# Reading a nanobody interface with plastocyanin

The target was plastocyanin: MTLLTRRATLRLAATSFALPLAAAMARADGHATNHTVVIKDFAFTPANLQIKAGDTVTWVNQDSAQHSAWESTNNAFDIGLLSTGQSASLTFARAGAFNYRCRPHGNMRGSITIS

The starting nanobody, numbered sequentially along the chain, was: QVQLVESGGGLVQAGGSLRLSCAASGRTDSISVMGWYRQAPGKQRELVAAINSGDVSNYGDFVKGRFTISRGNAKNTVYLQMNSLSVEDTAVYYCAAPDPSREKYSMNNEESYAYWGQGTQVTVSS

Predicted structure:
């Protein structure tokens, strides 16, 4: 009886705790993390993001205006226009750096450094 | 002129994995983006994943971290590793590449993709 009770207690605690951490740990299977950039008040937050190779960046638009994230110098990426509440993600597998802007709003700028 | 040939499709049980390959031949030195699209019967073709020469990738929302696009050692090959497959993933999977001479050339725009493979069938059984 003790083994069943001990295992049931472990399953209850481990299941509840592991489910939220399992989602985070699955993204960080030793190497990968999802980073969120909030778009609000015509700004990217954080404006300057540092990530590791293999990480994902997700932009979430919280403004009523449409916004994008566009690396315009080399056209290396453009997530497209996001309406309010929409998001888009890109995964960066190679070390490097990008400066990007909003396509319709040239004064909205951000950077991603990948190490 | 670019030719794209997919391989690796087949029958797999739900929860299983498949790895698709796409080899490009012809004038491949101008290919800066390669992508995977899929089409299920009666549905519109939809983006699965795309990757550029800088190893920046984009995924369709339905992927939810289950698939990974990667480039091979040769610049003209891409792979799609598909994990945790469900019956909703049953479709013909197409490799695609843009024509860089087109006005609206971008990895995020299906209209940029001028070259398409014949497709490979993926069937997920319950």

Every structure and binding effect described here was predicted by computer, not measured.

## CDR2 and the target's strand

With G54R/V56T, predicted binding came out far weaker than for the starting design. In the binder's CDR2, G54 had grazed target R94, while V56 had rested against target L90, F92 and F98. The mutant could not be placed reliably on the target. A polar threonine may have suited that hydrophobic patch poorly, but neither mutation was tested alone.

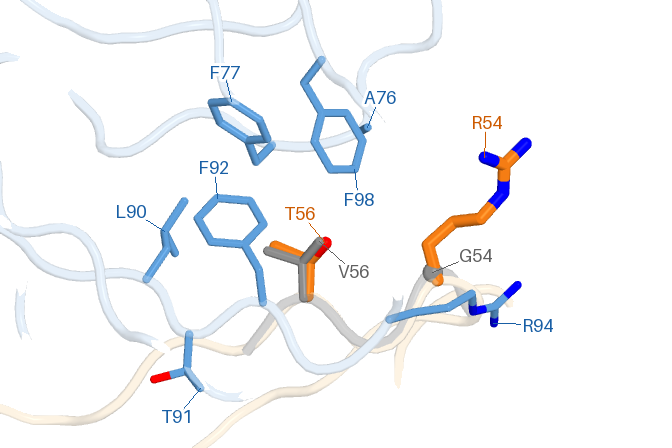
G54R/V56T laid onto the earlier pose near target L90, F92, R94 and F98, with old side chains gray, new ones orange and target residues blue. Here and below, any dashes link polar atoms that lie close in one sampled model; some don't hold up in repeat predictions, and the text doesn't count them.

As for D55Y/N108D, the binder was predicted to bind about as well as before. Y55 kept the backbone hydrogen bond with target A93 and traded a salt bridge with target R94 for packing. In CDR3, position 108 lost its bond to the backbone of target D78. The pose shifted, binder N73 replaced S53 in bonding to target R94, and binder V56 reached target F77, so gains may have offset losses.

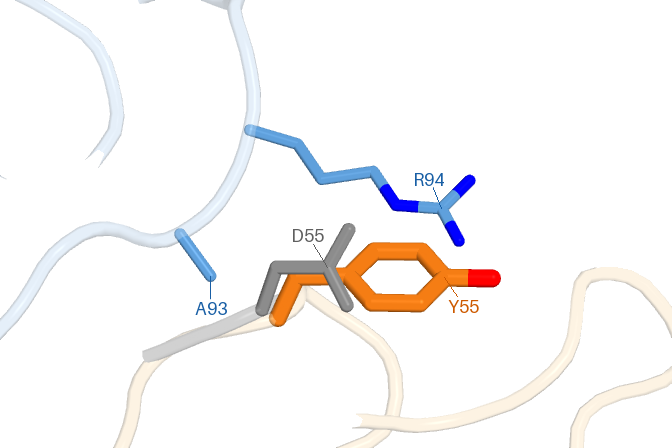
D55Y beside target A93 and R94, with the old binder laid onto the new pose.

Against the target, the modelled S57T form performed far worse than the current lead, still the starting design. Binder S57 had paired backbone to backbone with T91 in a target strand, but the mutant had no dependable pose. Threonine offers the same backbone groups, so that bond did not explain the loss.

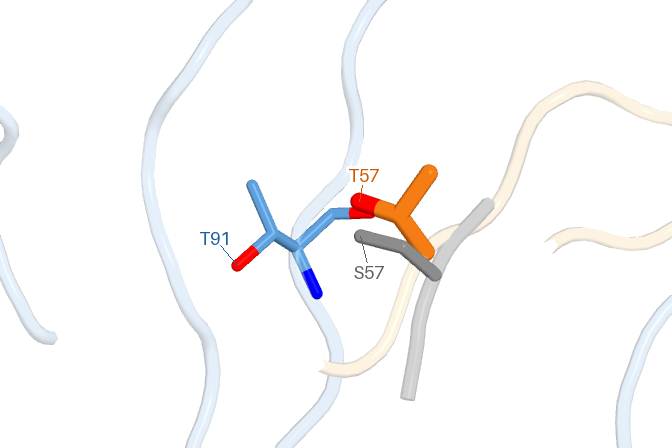
S57T beside target T91.

With S53I/Y105F, computed binding came out about equal to that of the current lead. Binder I53 kept its hydrogen bond to target R94, which used the backbone and needed no serine hydroxyl. In CDR3, position 105 lost a faint contact with target N75, and N108 lost its bond to target D78, while binder D55 gained packing against target R94.

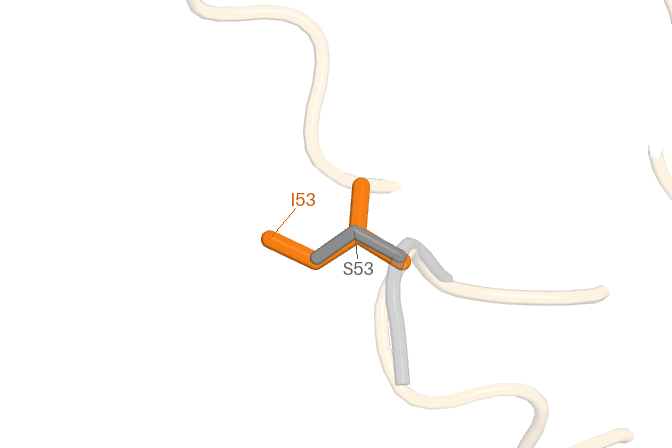
S53I, with no target residue near enough to be drawn.

As for V56I, the binder ended up binding far better in the prediction and became the current lead. Isoleucine kept valine's contacts with target L90, F92 and F98 and added target F77. Its extra carbon probably filled this hydrophobic patch more completely. The pose also shifted, and binder D55 settled against target R94.

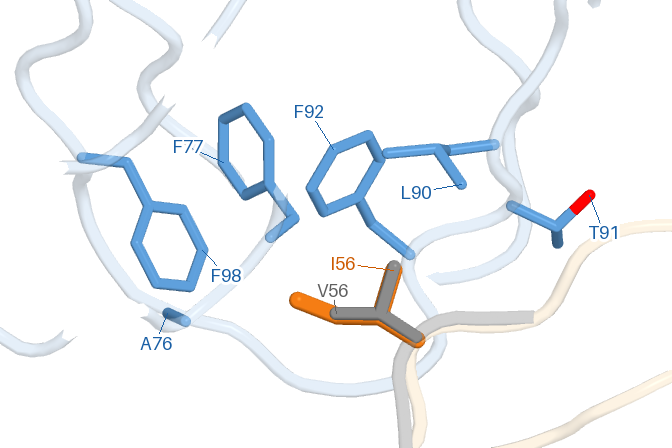
V56I among target F77, L90, F92 and F98, with the old binder laid onto the new pose.

The D55E form was predicted to perform on a par with the current lead. The longer glutamate kept the backbone bond with target A93 and the packing on target R94, but lost the salt bridge. In the shifted pose, binder N108 also lost a bond to the backbone of target I79. Neither interaction appeared essential.

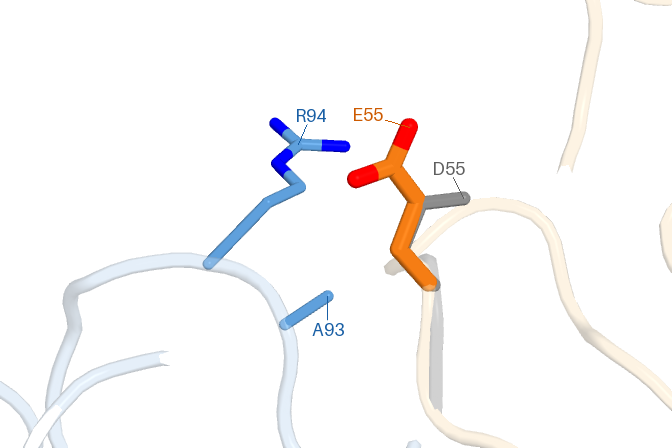
D55E beside target A93 and R94.

## CDR2, CDR3 and the target's loops

With N58M/S106G, predicted binding came out stronger, and this mutant became the current lead. Binder N58 had only brushed target S89 and L90, whereas M58 packed against target I79 and L90, plausible partners for a flexible, nonpolar side chain. G106 came lightly against target D78 to G80, where serine had made no steady contact. As the pose shifted, binder Y105 met target R103 and binder M107 paired backbones with target D78, although N108 lost its bond to target I79. Glycine may have let CDR3 bend into place, but the two mutations shared the credit.

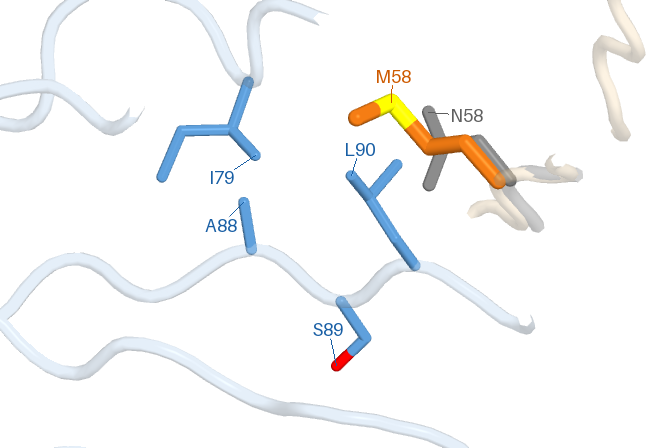
N58M beside target I79, S89 and L90.

As for S57A/M58S, the modelled binder ended up binding worse. A57 preserved the backbone bond with target T91, while S58 exchanged methionine's packing for a hydrogen bond to the backbone of target S89. Lost hydrophobic contact was a likely cost, though removing the hydroxyl at 57 could also have mattered.

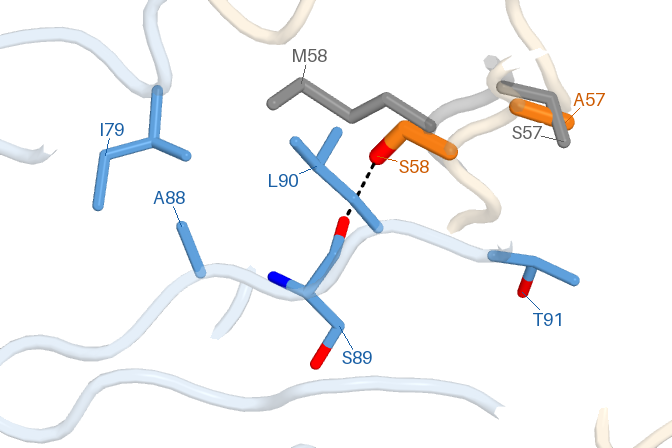
S57A/M58S near target I79, S89, L90 and T91.

Against the target, the G54N form performed on a par with the current lead in the prediction. Although the pose shifted, asparagine merely skimmed target R94, as glycine had, and lightly touched target A76. It apparently found little to grip.

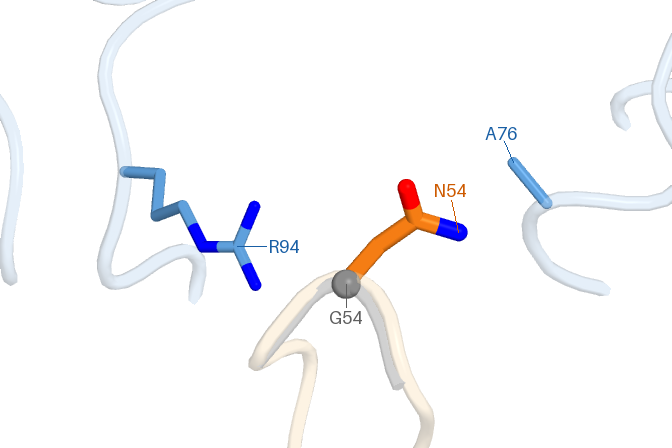
G54N near target A76 and R94.

With S57N/G106P, computed binding came out weaker than for the current lead. N57 held the backbone bond with target T91, and P106 pressed more closely on target D78 and G80. However, the pose shifted, binder Y105 left target R103, and binder M107 lost its backbone bond with target D78. Rigid proline may have distorted CDR3, though its effect was not separated from that of S57N.

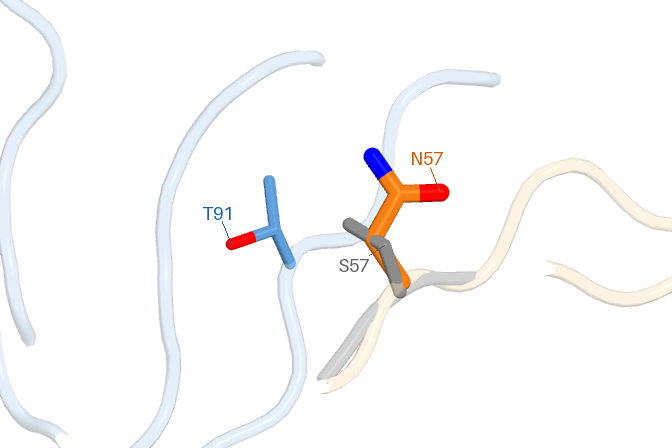
S57N beside target T91.

As for S57F, the binder was predicted to bind worse than the current lead. Phenylalanine retained the backbone bond and added packing against target T91 and A93. These contacts did not explain the decline, a reminder that more contact need not mean a better design.

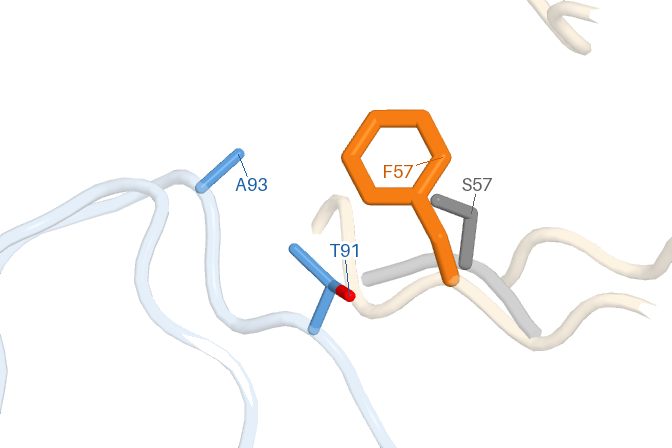
S57F beside target T91 and A93, with the old binder laid onto the new pose.

The modelled G54D form performed about as well as the current lead. In a shifted pose, D54 turned a glancing contact with target R94 into a backbone hydrogen bond and a salt bridge. The cost of stripping water from the charges may have cancelled their attraction.

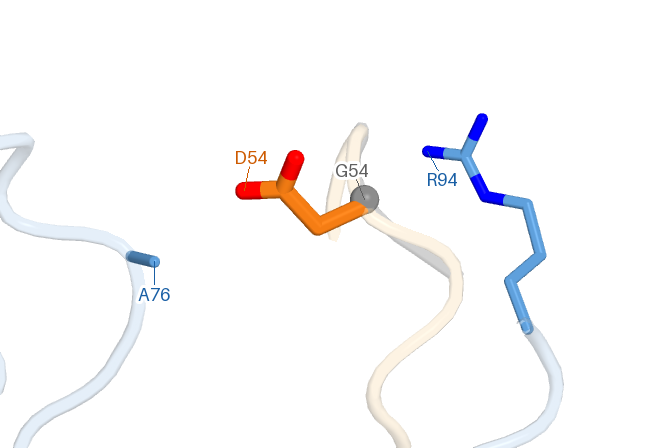
G54D near target A76 and R94, with the old binder laid onto the new pose.

With G54A/I56V, predicted binding came out weaker than for the current lead. Alanine, like glycine, hardly met target R94, while valine kept target L90, F92 and F98 but lost F77. Since V56I alone had helped so much, its reversal was the likelier cause.

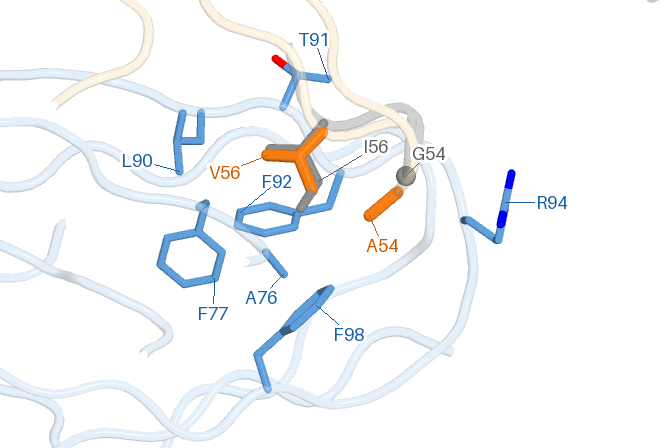
G54A/I56V near target F77, L90, F92, R94 and F98.

## In and around the hydrophobic patch

As for N52T/S112A, the binder ended up binding better in the prediction and became the current lead. In CDR2, T52 gave up asparagine's hydrogen bond to the backbone of target A76, and S53 lost its bond to target R94. Position 112 in CDR3 had no steady target contact before or after. Binder M107, however, gained packing against target F77 and L90, suggesting an indirect benefit that could not be assigned to either mutation.

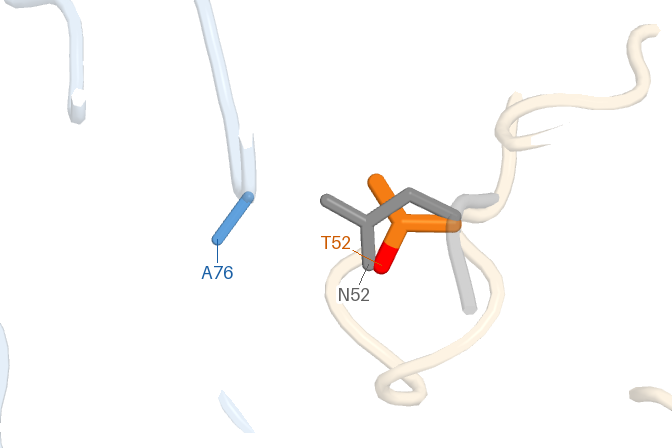
N52T beside target A76, with the old binder laid onto the new pose.

Against the target, the S57K/Y105D form was predicted to perform worse than the current lead. The pose shifted, but K57 kept the backbone bond with target T91. D105 replaced tyrosine's packing on target R103 with a salt bridge, while lying close to negatively charged target D78. Repulsion, loss of the ring or the lysine at 57 could each have contributed.

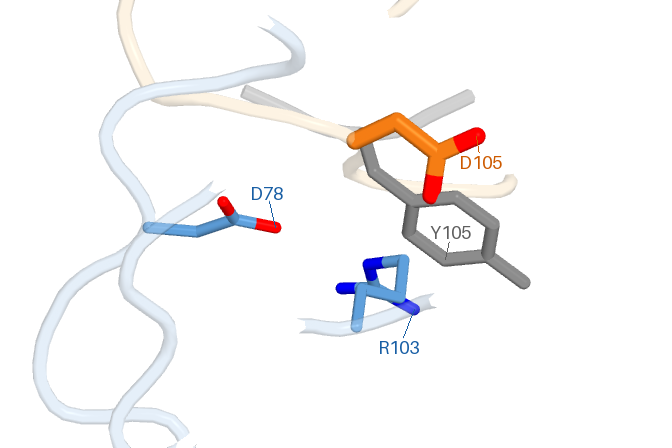
Y105D near target D78 and R103.

With S57T/G106T, modelled binding came out weaker than for the current lead. Here T57 kept the backbone bond with target T91. T106 leaned on target D78 and G80, and binder N108 regained its bond to target I79, but binder Y105 lost target R103, as it had with proline at 106. Since S57T alone had been harmful earlier, G106T could not be singled out.

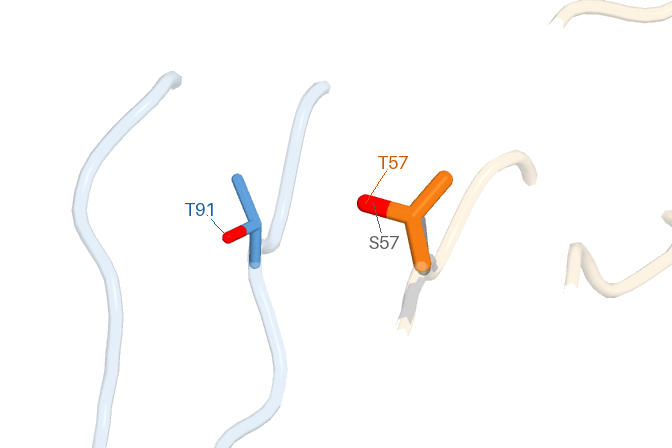
S57T next to target T91.

As for D55G/I56L, the binder was computed to bind worse than the current lead. G55 lost the backbone bond with target A93 and both interactions with target R94. L56 reached the target's three phenylalanines but missed its L90, suggesting that branching mattered as well as size. Binder M107 also lost target F77, and new contacts from binder N108 to target I79 and G80 apparently did not compensate. Either mutation could have been responsible.

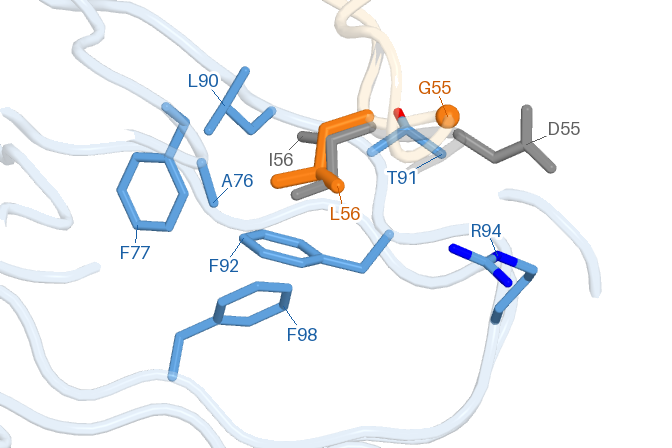
D55G/I56L near target F77, L90, F92, R94 and F98.

## The whole interface

The best design carried N52T/V56I/N58M/S106G/S112A. It had a confidently modelled interface and was predicted to bind far better than the start.

Its sequence was: QVQLVESGGGLVQAGGSLRLSCAASGRTDSISVMGWYRQAPGKQRELVAAITSGDISMYGDFVKGRFTISRGNAKNTVYLQMNSLSVEDTAVYYCAAPDPSREKYGMNNEEAYAYWGQGTQVTVSS

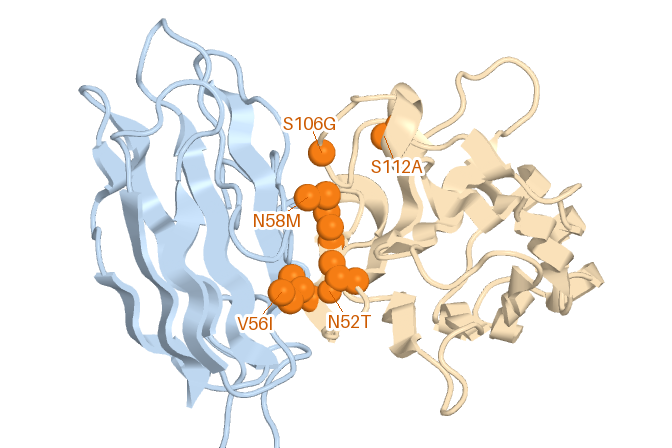
The final complex, with the target pale blue, the binder pale orange and side chains that differ from the start as orange spheres.

The predictions favored nonpolar coverage of target F77, I79, L90, F92 and F98. Isoleucine at binder position 56 had the clearest support, with methionines at 58 and 107 extending the packing. Backbone hydrogen bonds framed this patch, joining binder D55, S57 and M107 to target A93, T91 and D78, respectively. In CDR3, the favored arrangement had glycine at 106 and a tyrosine at 105 lying against target R103.

The predictions also favored keeping serine at binder position 57, since every mutant that replaced it fared worse, although only threonine and phenylalanine were tested alone. On evidence mostly from paired mutations, they argued against smaller, polar or differently branched residues at 56, glycine at 55, serine at 58, aspartate at 105, and proline or threonine at 106. Salt bridges to target R94 came and went with little predicted effect, so hydrophobic fit and backbone pairing deserved priority over added charge.